Mutations in a nanobody designed against a Rubritalea DUF1499 domain-containing protein

The target is the DUF1499 domain-containing protein from Rubritalea, possibly a single domain of it: MLSLKLLAVWSHTRYTAHGVVDGKLAPNNLSPNSVCSEGETANIAPLAAEHVDSWENLQDAVESLSGRFILTEVNYLHAVFRTPLLGFEEDFEARYDKEAGCIHLRSASRVGFSDMGSNAKRVESLKRLVE

The starting nanobody, numbered sequentially along its chain, is: QVQLVESGGGVVQTGDSLMLSCTVSGHTVSSITVGWFRQTPRKQREFVAAIIGGTDITIYGNSVKGRFTVSRDNAKNMVYLRMNSLKPEDTAVYFCAVSLSGGRIRRRPEYYDYWGQGTQVTVSS

Predicted structure:
């Protein structure tokens, strides 16, 4: 418990967001502490951009779930979330693919082996608010 | 069906506060999204704020963020819009509206199913 709290505090100084590389979000981490919708390791579906304002609604959803924006561009965003209780920082990224009509998503823990499902839960909560 | 009645509008001075109320009948307010919109002549309705059904999440239009607060009273089946630090540009007819798509963020008027008749807010310089 104390060691997990110290690990969580240490996560605040680590860097794990990869941005867009070769037009895509990064694949999942090797450890089971991330989810991503594109690439060979994809394990979640992208968010369908069913509404003309889906990209803007995603930004609202991120803010309403206490995400802290690091970078917001026309077709890309990066925000940081903290897990409940221990406060691990996790990186959320989204890439808006206007041609495909979808928003690709990535959420990844900075430290630790397992995220105990936190990244998947976050993505699901965001998708429910936007879809 | 769902019926909405706004109240609390009036004439106030720049810098004043005002609270609008929306009385909802025909549906439990906790499970639906209730939004506030405002309209001036010749303009489309502008999104002001909403409280998302089935959650405690509130969202705000950029022009009112930090000044307005939306809240819900489930026991009275009412929603409130508290407007602080009012400016002349806040002058408008304010409408409450319901979206039956509870649990989802919806800012555009096209996604709202039921509308109140509106209440006038006028902010003097």
């Amino acid at each position: 418990m104390l060691s997990l709290k110290l690990l969580a505090v240490w996560s605040h100084t680590r860097y794990t967001a990869h941005g867009v590389v070769d037009g895509k979000l990064a694949p999942n981490n090797l450890s089971p502490n991330s989810v991503c919708s594109e690439g060979e390791t994809a394990n979640i579906a992208p968010l369908a951009a069913e509404h003309v304002d889906s990209w803007e609604n995603l930004q609202d959803a991120v803010e309403s779930l206490s995400g802290r924006f690091i970078l917001t561009e026309v077709n890309y965003l990066h925000a940081v979330f903290r897990t409940p209780l221990l406060g691990f920082e996790e990186d959320f990224e989204a890439r808006y693919d206007k041609e495909a009509g979808c928003i690709h998503l990535r959420s990844a823990s900075r430290v630790g082996f397992s995220d105990m499902g936190s990244n998947a839960k976050r993505v699901e909560s965001l998708k429910r608010l936007v879809e | 069906q769902v019926q909405l009645v706004e109240s609390g509008g009036g004439v106030v001075q720049t810098g004043d506060s005002l609270m609008l109320s929306c009385t909802v009948s025909g549906h439990t307010v906790s499970s639906i999204t209730v939004g506030w919109f405002r309209q001036t002549p010749r303009k489309q309705r502008e999104f002001v704020a909403a409280i998302i059904g089935g959650t405690d999440i509130t969202i705000y239009g950029n022009s009112v963020k930090g000044r307005f607060t939306v809240s819900r009273d489930n026991a009275k089946n009412m929603v409130y819009l508290r407007m602080n630090s009012l400016k002349p540009e806040d002058t408008a007819v304010y409408f409450c509206a319901v979206s039956l798509s509870g649990g989802r963020i919806r800012r555009r008027p096209e996604y709202y199913d039921y509308w109140g008749q509106g209440t006038q807010v006028t902010v003097s310089s």

All structures and effects on binding described here are computed rather than measured.

Given R106P, the first variant is expected to fall far short of the starting design in binding the target. Binder R106, in CDR3, hydrogen-bonds to the backbone of target E131, whereas the variant has no reliable bound pose. Proline cannot donate that bond and restricts the loop backbone, and either effect could be responsible.

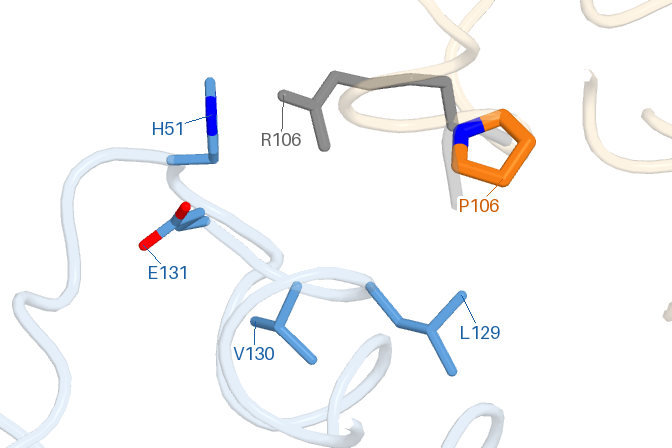
R106P laid onto the earlier pose near target H51, L129, V130 and E131, with the old side chain gray, the new one orange and target residues blue. In every panel, a dashed line is a polar contact in that particular model; the description keeps to bonds found in a majority of the models.

In the R106K variant, predicted recognition of the target is poorer, again without a dependable pose. Lysine keeps the positive charge, so the bond to target E131 may rely on arginine's longer reach or its flat guanidinium group.

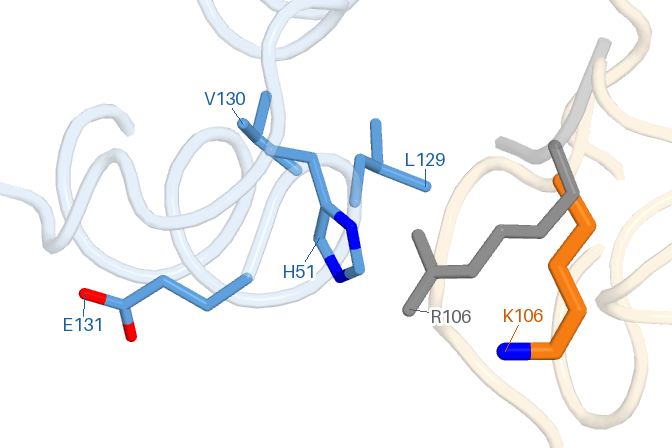
R106K beside target H51, L129, V130 and E131.

Y111N leaves the binder about as sticky toward the target in the prediction. The CDR3 tyrosine hydrogen-bonds to target H51, while asparagine makes no lasting contact. Elsewhere, binder I57 gains packing against target S64 and binder R107 loses packing against target D60. The tyrosine's bond appears dispensable, and the starting design remains the current lead.

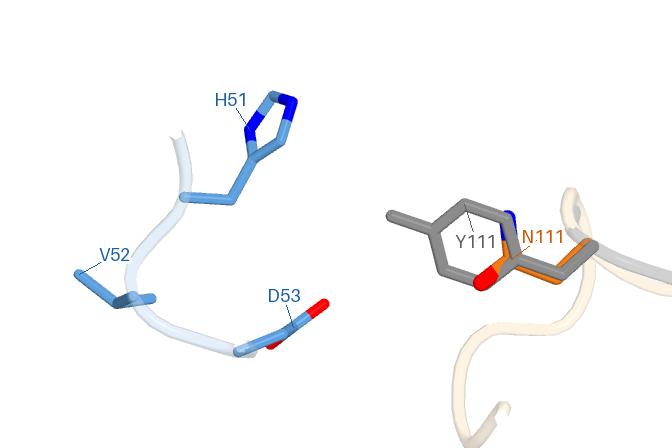
Y111N with target H51, V52 and D53.

The Y111R change is predicted to help binding. Arginine trades the hydrogen bond for packing against target H51 and adds a salt bridge to target D53, so a long cationic side chain seems to suit this acidic site. Binder I57 also gains contact with target S64, binder R107 with target E56, and the backbone of binder I105 bonds to target N57. This variant becomes the current lead.

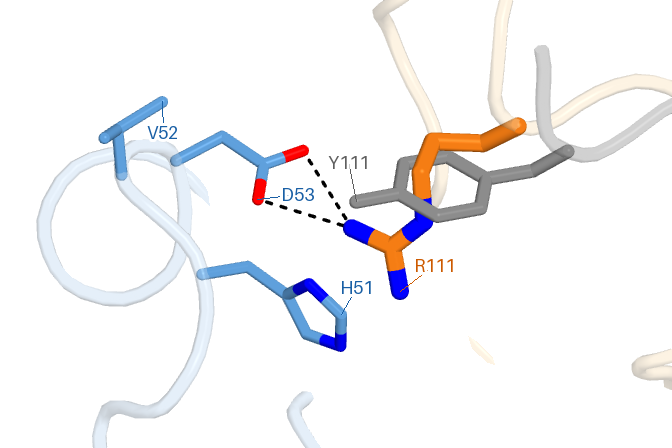
Y111R with target H51, V52 and D53.

For R111L, the computed verdict is strongly detrimental. Leucine retains neither the packing on target H51 nor the salt bridge to target D53, which binder R108 takes up instead. Binder I105, R106 and R107 each lose a contact, with target N57, E131 and D60 respectively. The cost probably reflects both the missing charge and a wider loosening of CDR3.

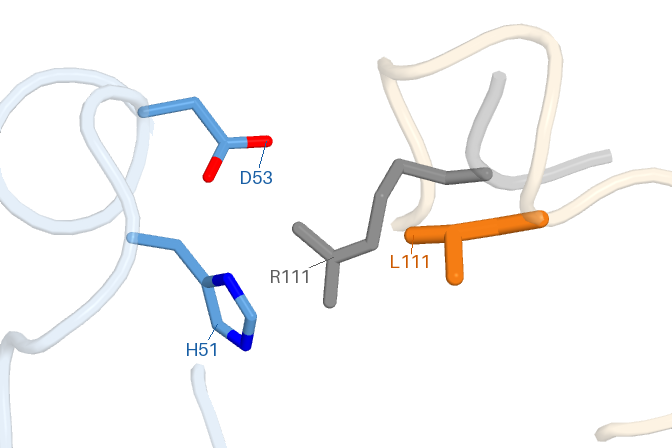
R111L beside target H51 and D53.

Given I57L/G103I, the variant is expected to bind far less well than the current lead. Binder I57, in CDR2, rests against target S64 and L129, and binder G103, in CDR3, only grazes target R128 and L129. No convincing complex emerges with the pair. Altered branching at 57 or added bulk at 103 could be the cause.

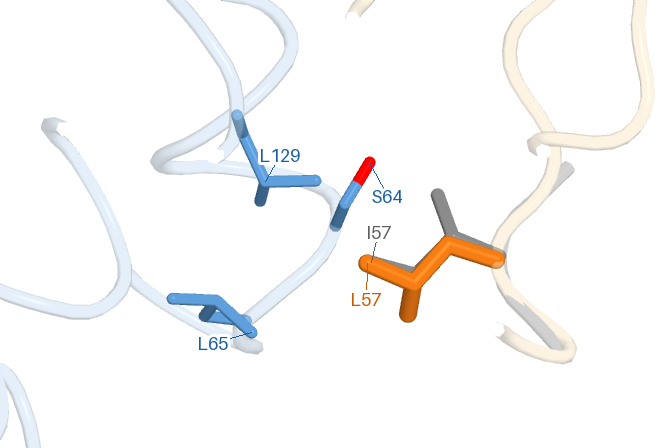
I57L with target S64, L65 and L129.

In the R104Y variant, modelled recognition is much poorer. Binder R104, in CDR3, lies against target E131 and hydrogen-bonds to its backbone, but the tyrosine variant cannot be placed with confidence. A rigid, neutral ring is plausibly a poor substitute for a flexible cation beside this acidic residue.

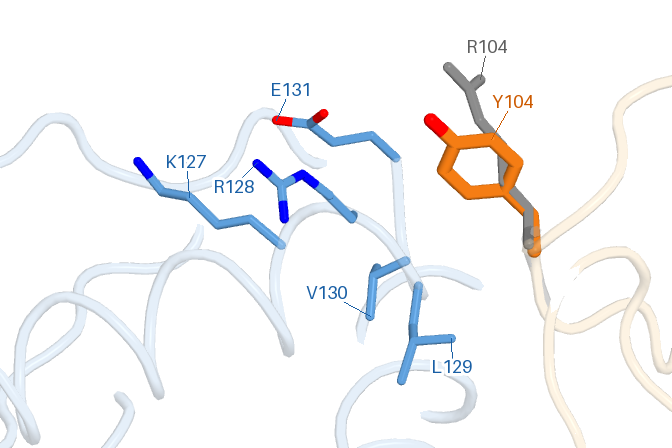
R104Y laid onto the earlier pose, with target K127, R128, L129, V130 and E131.

G103W is predicted to render the binder far less sticky, and its pose is uncertain. The glycine makes little contact with target R128 and L129, so lost interactions are an unlikely explanation. Tryptophan may not fit, or the loop may need a backbone conformation that glycine adopts most easily.

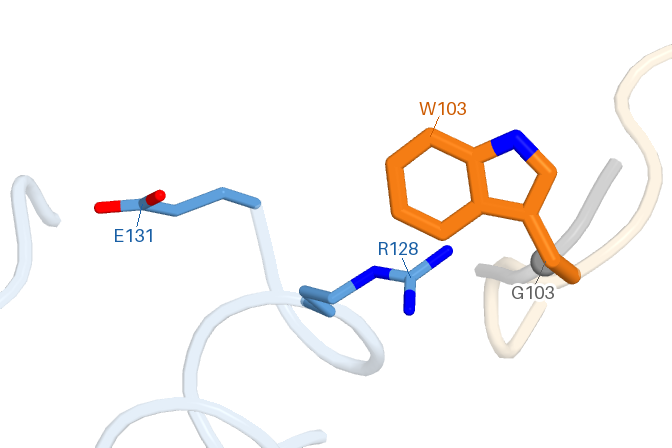
G103W beside target R128 and E131.

The R104K change helps binding in the prediction. Lysine preserves both contacts with target E131 and adds a hydrogen bond to the backbone of target R128, while binder R106 shifts its bond from the backbone of target E131 to that of V130. The compact ammonium group may fit better among the carbonyls at this helix end. R104K joins Y111R in the current lead.

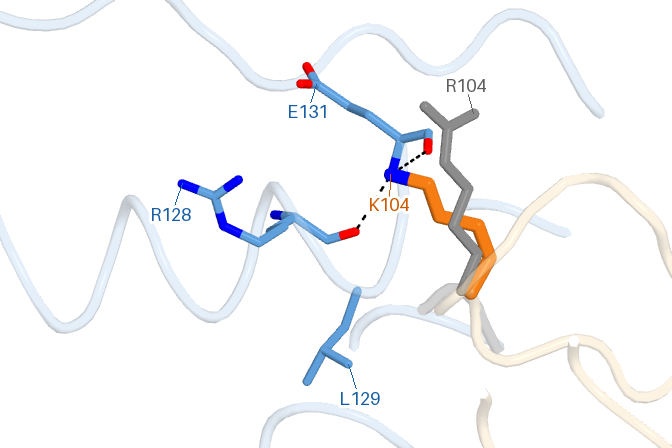
R104K with target R128, L129 and E131.

I57M/R107T is computed to be strongly detrimental, leaving no trustworthy pose. In the current lead, binder R107 in CDR3 lies against target E56 and D60 and forms a salt bridge with D60, which short, neutral threonine cannot do. That is a plausible cause, but methionine may also disturb the packing of binder position 57 against target S64 and L129.

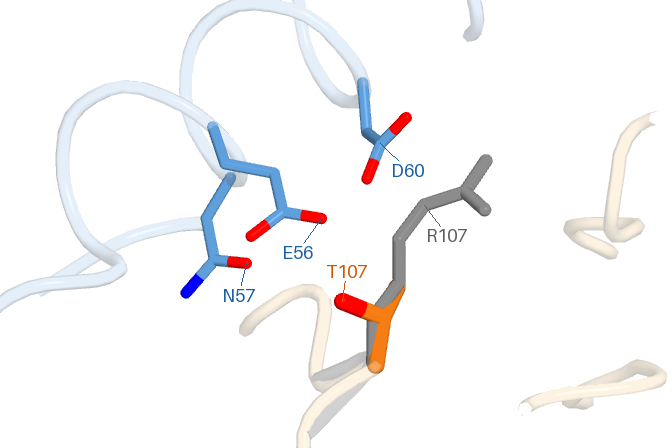
R107T laid onto the earlier pose, with target E56, N57 and D60.

Given I57F/R107A, the variant is expected to rank far below the current lead in binding, and its placement is unreliable. Alanine removes the charge that pairs with target D60, and phenylalanine brings a bulky ring toward target S64 and L129. Both this variant and the last lose binder R107, but neither separates that loss from the mutation at 57.

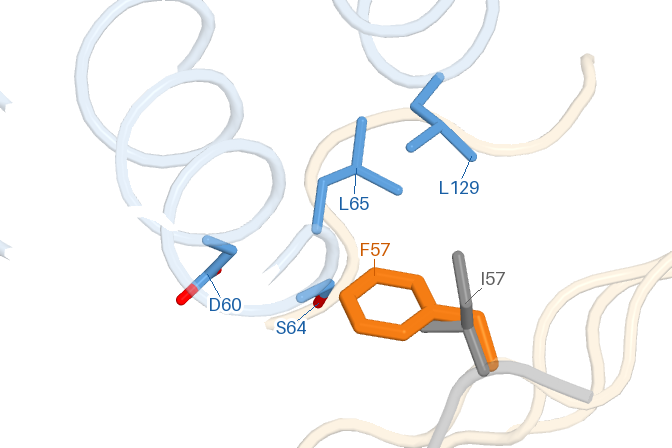
I57F laid onto the earlier pose, with target D60, S64, L65 and L129.

In the T58A/K104R variant, predicted recognition is poorer. Binder position 58, in CDR2, has no persistent target contact with either residue. Restoring arginine at 104 forfeits the bond to the backbone of target R128, although binder R106 regains its bond to target E131. The decline agrees with the earlier preference for lysine, though T58A may contribute.

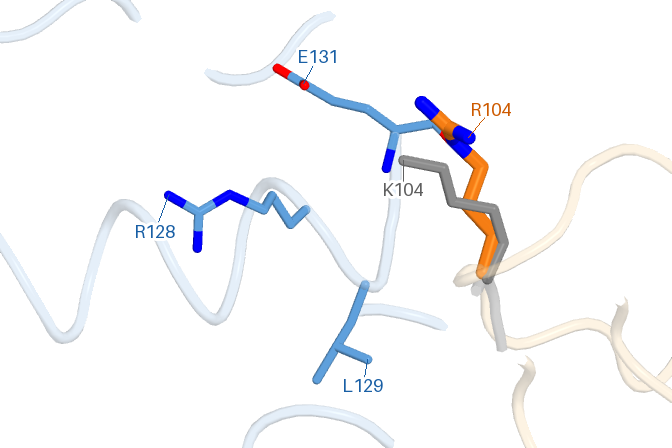
K104R beside target R128, L129 and E131.

S101E/R108G, both in CDR3, makes the binder stickier in the model. Neither residue at binder position 101 holds a target contact. Binder R108 packs against target D53 and pairs with target E56, whereas glycine bonds to D53 through its backbone. The backbone of binder R107 now also bonds to D53, binder I59 meets target D60, and binder R106 recovers its bond to target E131, while binder K104 loses its packing there. Glycine may let the loop settle closer, but the two mutations are not tested apart. Both enter the current lead.

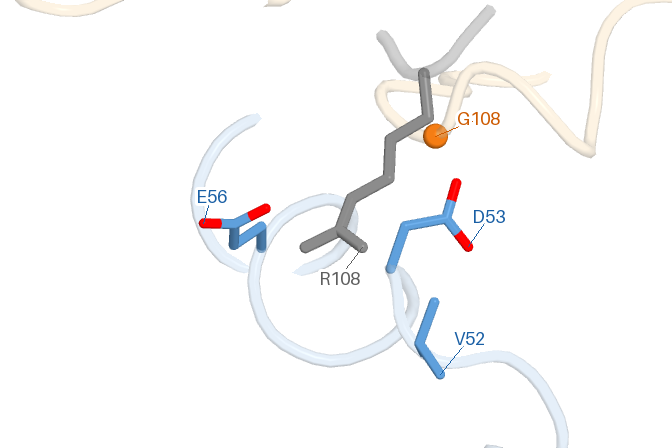
R108G with target V52, D53 and E56.

The G103N/R111H change is predicted to hurt binding. Asparagine at binder position 103, like glycine, scarcely reaches target R128 and L129. Histidine at 111 still packs against target H51 but offers target D53 a hydrogen bond in place of the salt bridge, and binder R107 loses contact with target E56. Histidine is shorter and mostly uncharged, which could explain the decline, as could the loss of glycine.

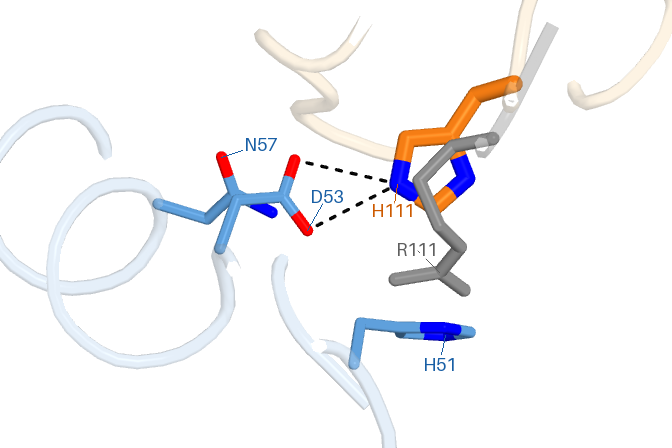
R111H beside target H51, D53 and N57.

For G103L/R106H, the prediction is strongly unfavorable, with no well-defined complex. Histidine probably cannot reproduce the bonds from binder R106 to the backbone of target V130 and E131, and leucine adds bulk near target R128 and L129. Both positions are sensitive to single mutations, so either could account for the result.

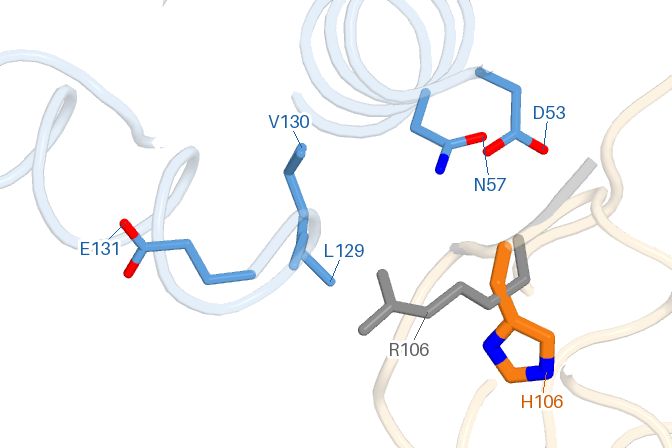
R106H with target D53, N57, L129, V130 and E131.

Given I57R/G103A, the variant is expected to fall short of the current lead in binding. The packing of binder I57 gives way to glancing contact between arginine and target S64, L65 and L129, while alanine at 103 just brushes target L129. A charged side chain may suit this largely nonpolar patch poorly, although the alanine could also matter.

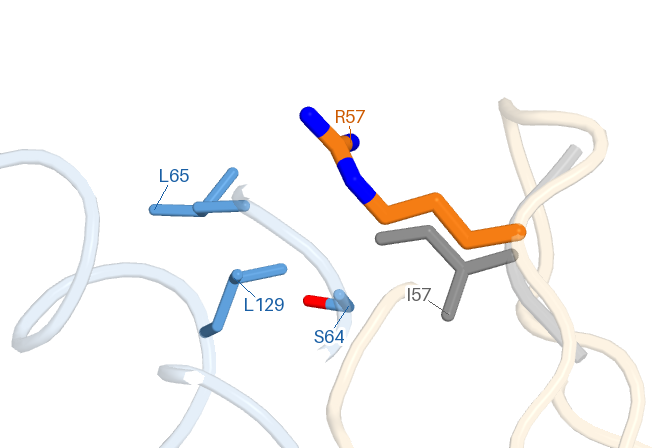
I57R with target S64, L65 and L129.

The best design overall carries S101E/R104K/R108G/Y111R. It has a confidently modelled interface and is predicted to bind far better than the starting design.

Its sequence is: QVQLVESGGGVVQTGDSLMLSCTVSGHTVSSITVGWFRQTPRKQREFVAAIIGGTDITIYGNSVKGRFTVSRDNAKNMVYLRMNSLKPEDTAVYFCAVSLEGGKIRRGPERYDYWGQGTQVTVSS

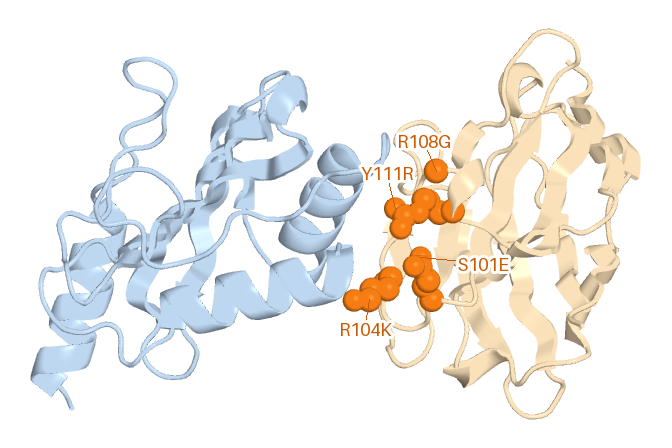
The final complex, with the target pale blue, the binder pale orange and side chains that differ from the start as orange spheres.

For this target, the predictions favor a CDR3 that brings positive charges to the acidic helix face and hydrogen-bond donors to the backbone of target R128, V130 and E131. In the binder, that means arginine at 111 for target H51 and D53, arginine at 107 for target D60, lysine at 104 and arginine at 106. Arginine and lysine are not interchangeable at the last two positions. Glycine at 108, together with glutamate at 101, is favored even at the cost of a salt bridge.

Nonpolar packing comes from binder I57 against target S64 and L129, binder I59 against target D60, and binder I105 against target N57, D60, A61 and L129, with backbone bonds from I105 to N57 and L129. Framework K65 pairs with target E63. Binder I59, K65 and I105 are never varied, nor is binder E110, whose like charge lies near target D53.

The predictions disfavor removing the positive charge at binder positions 104, 106 and 111, and adding bulk at G103. They also argue for keeping binder I57 and R107, though those are changed only in combination with other mutations.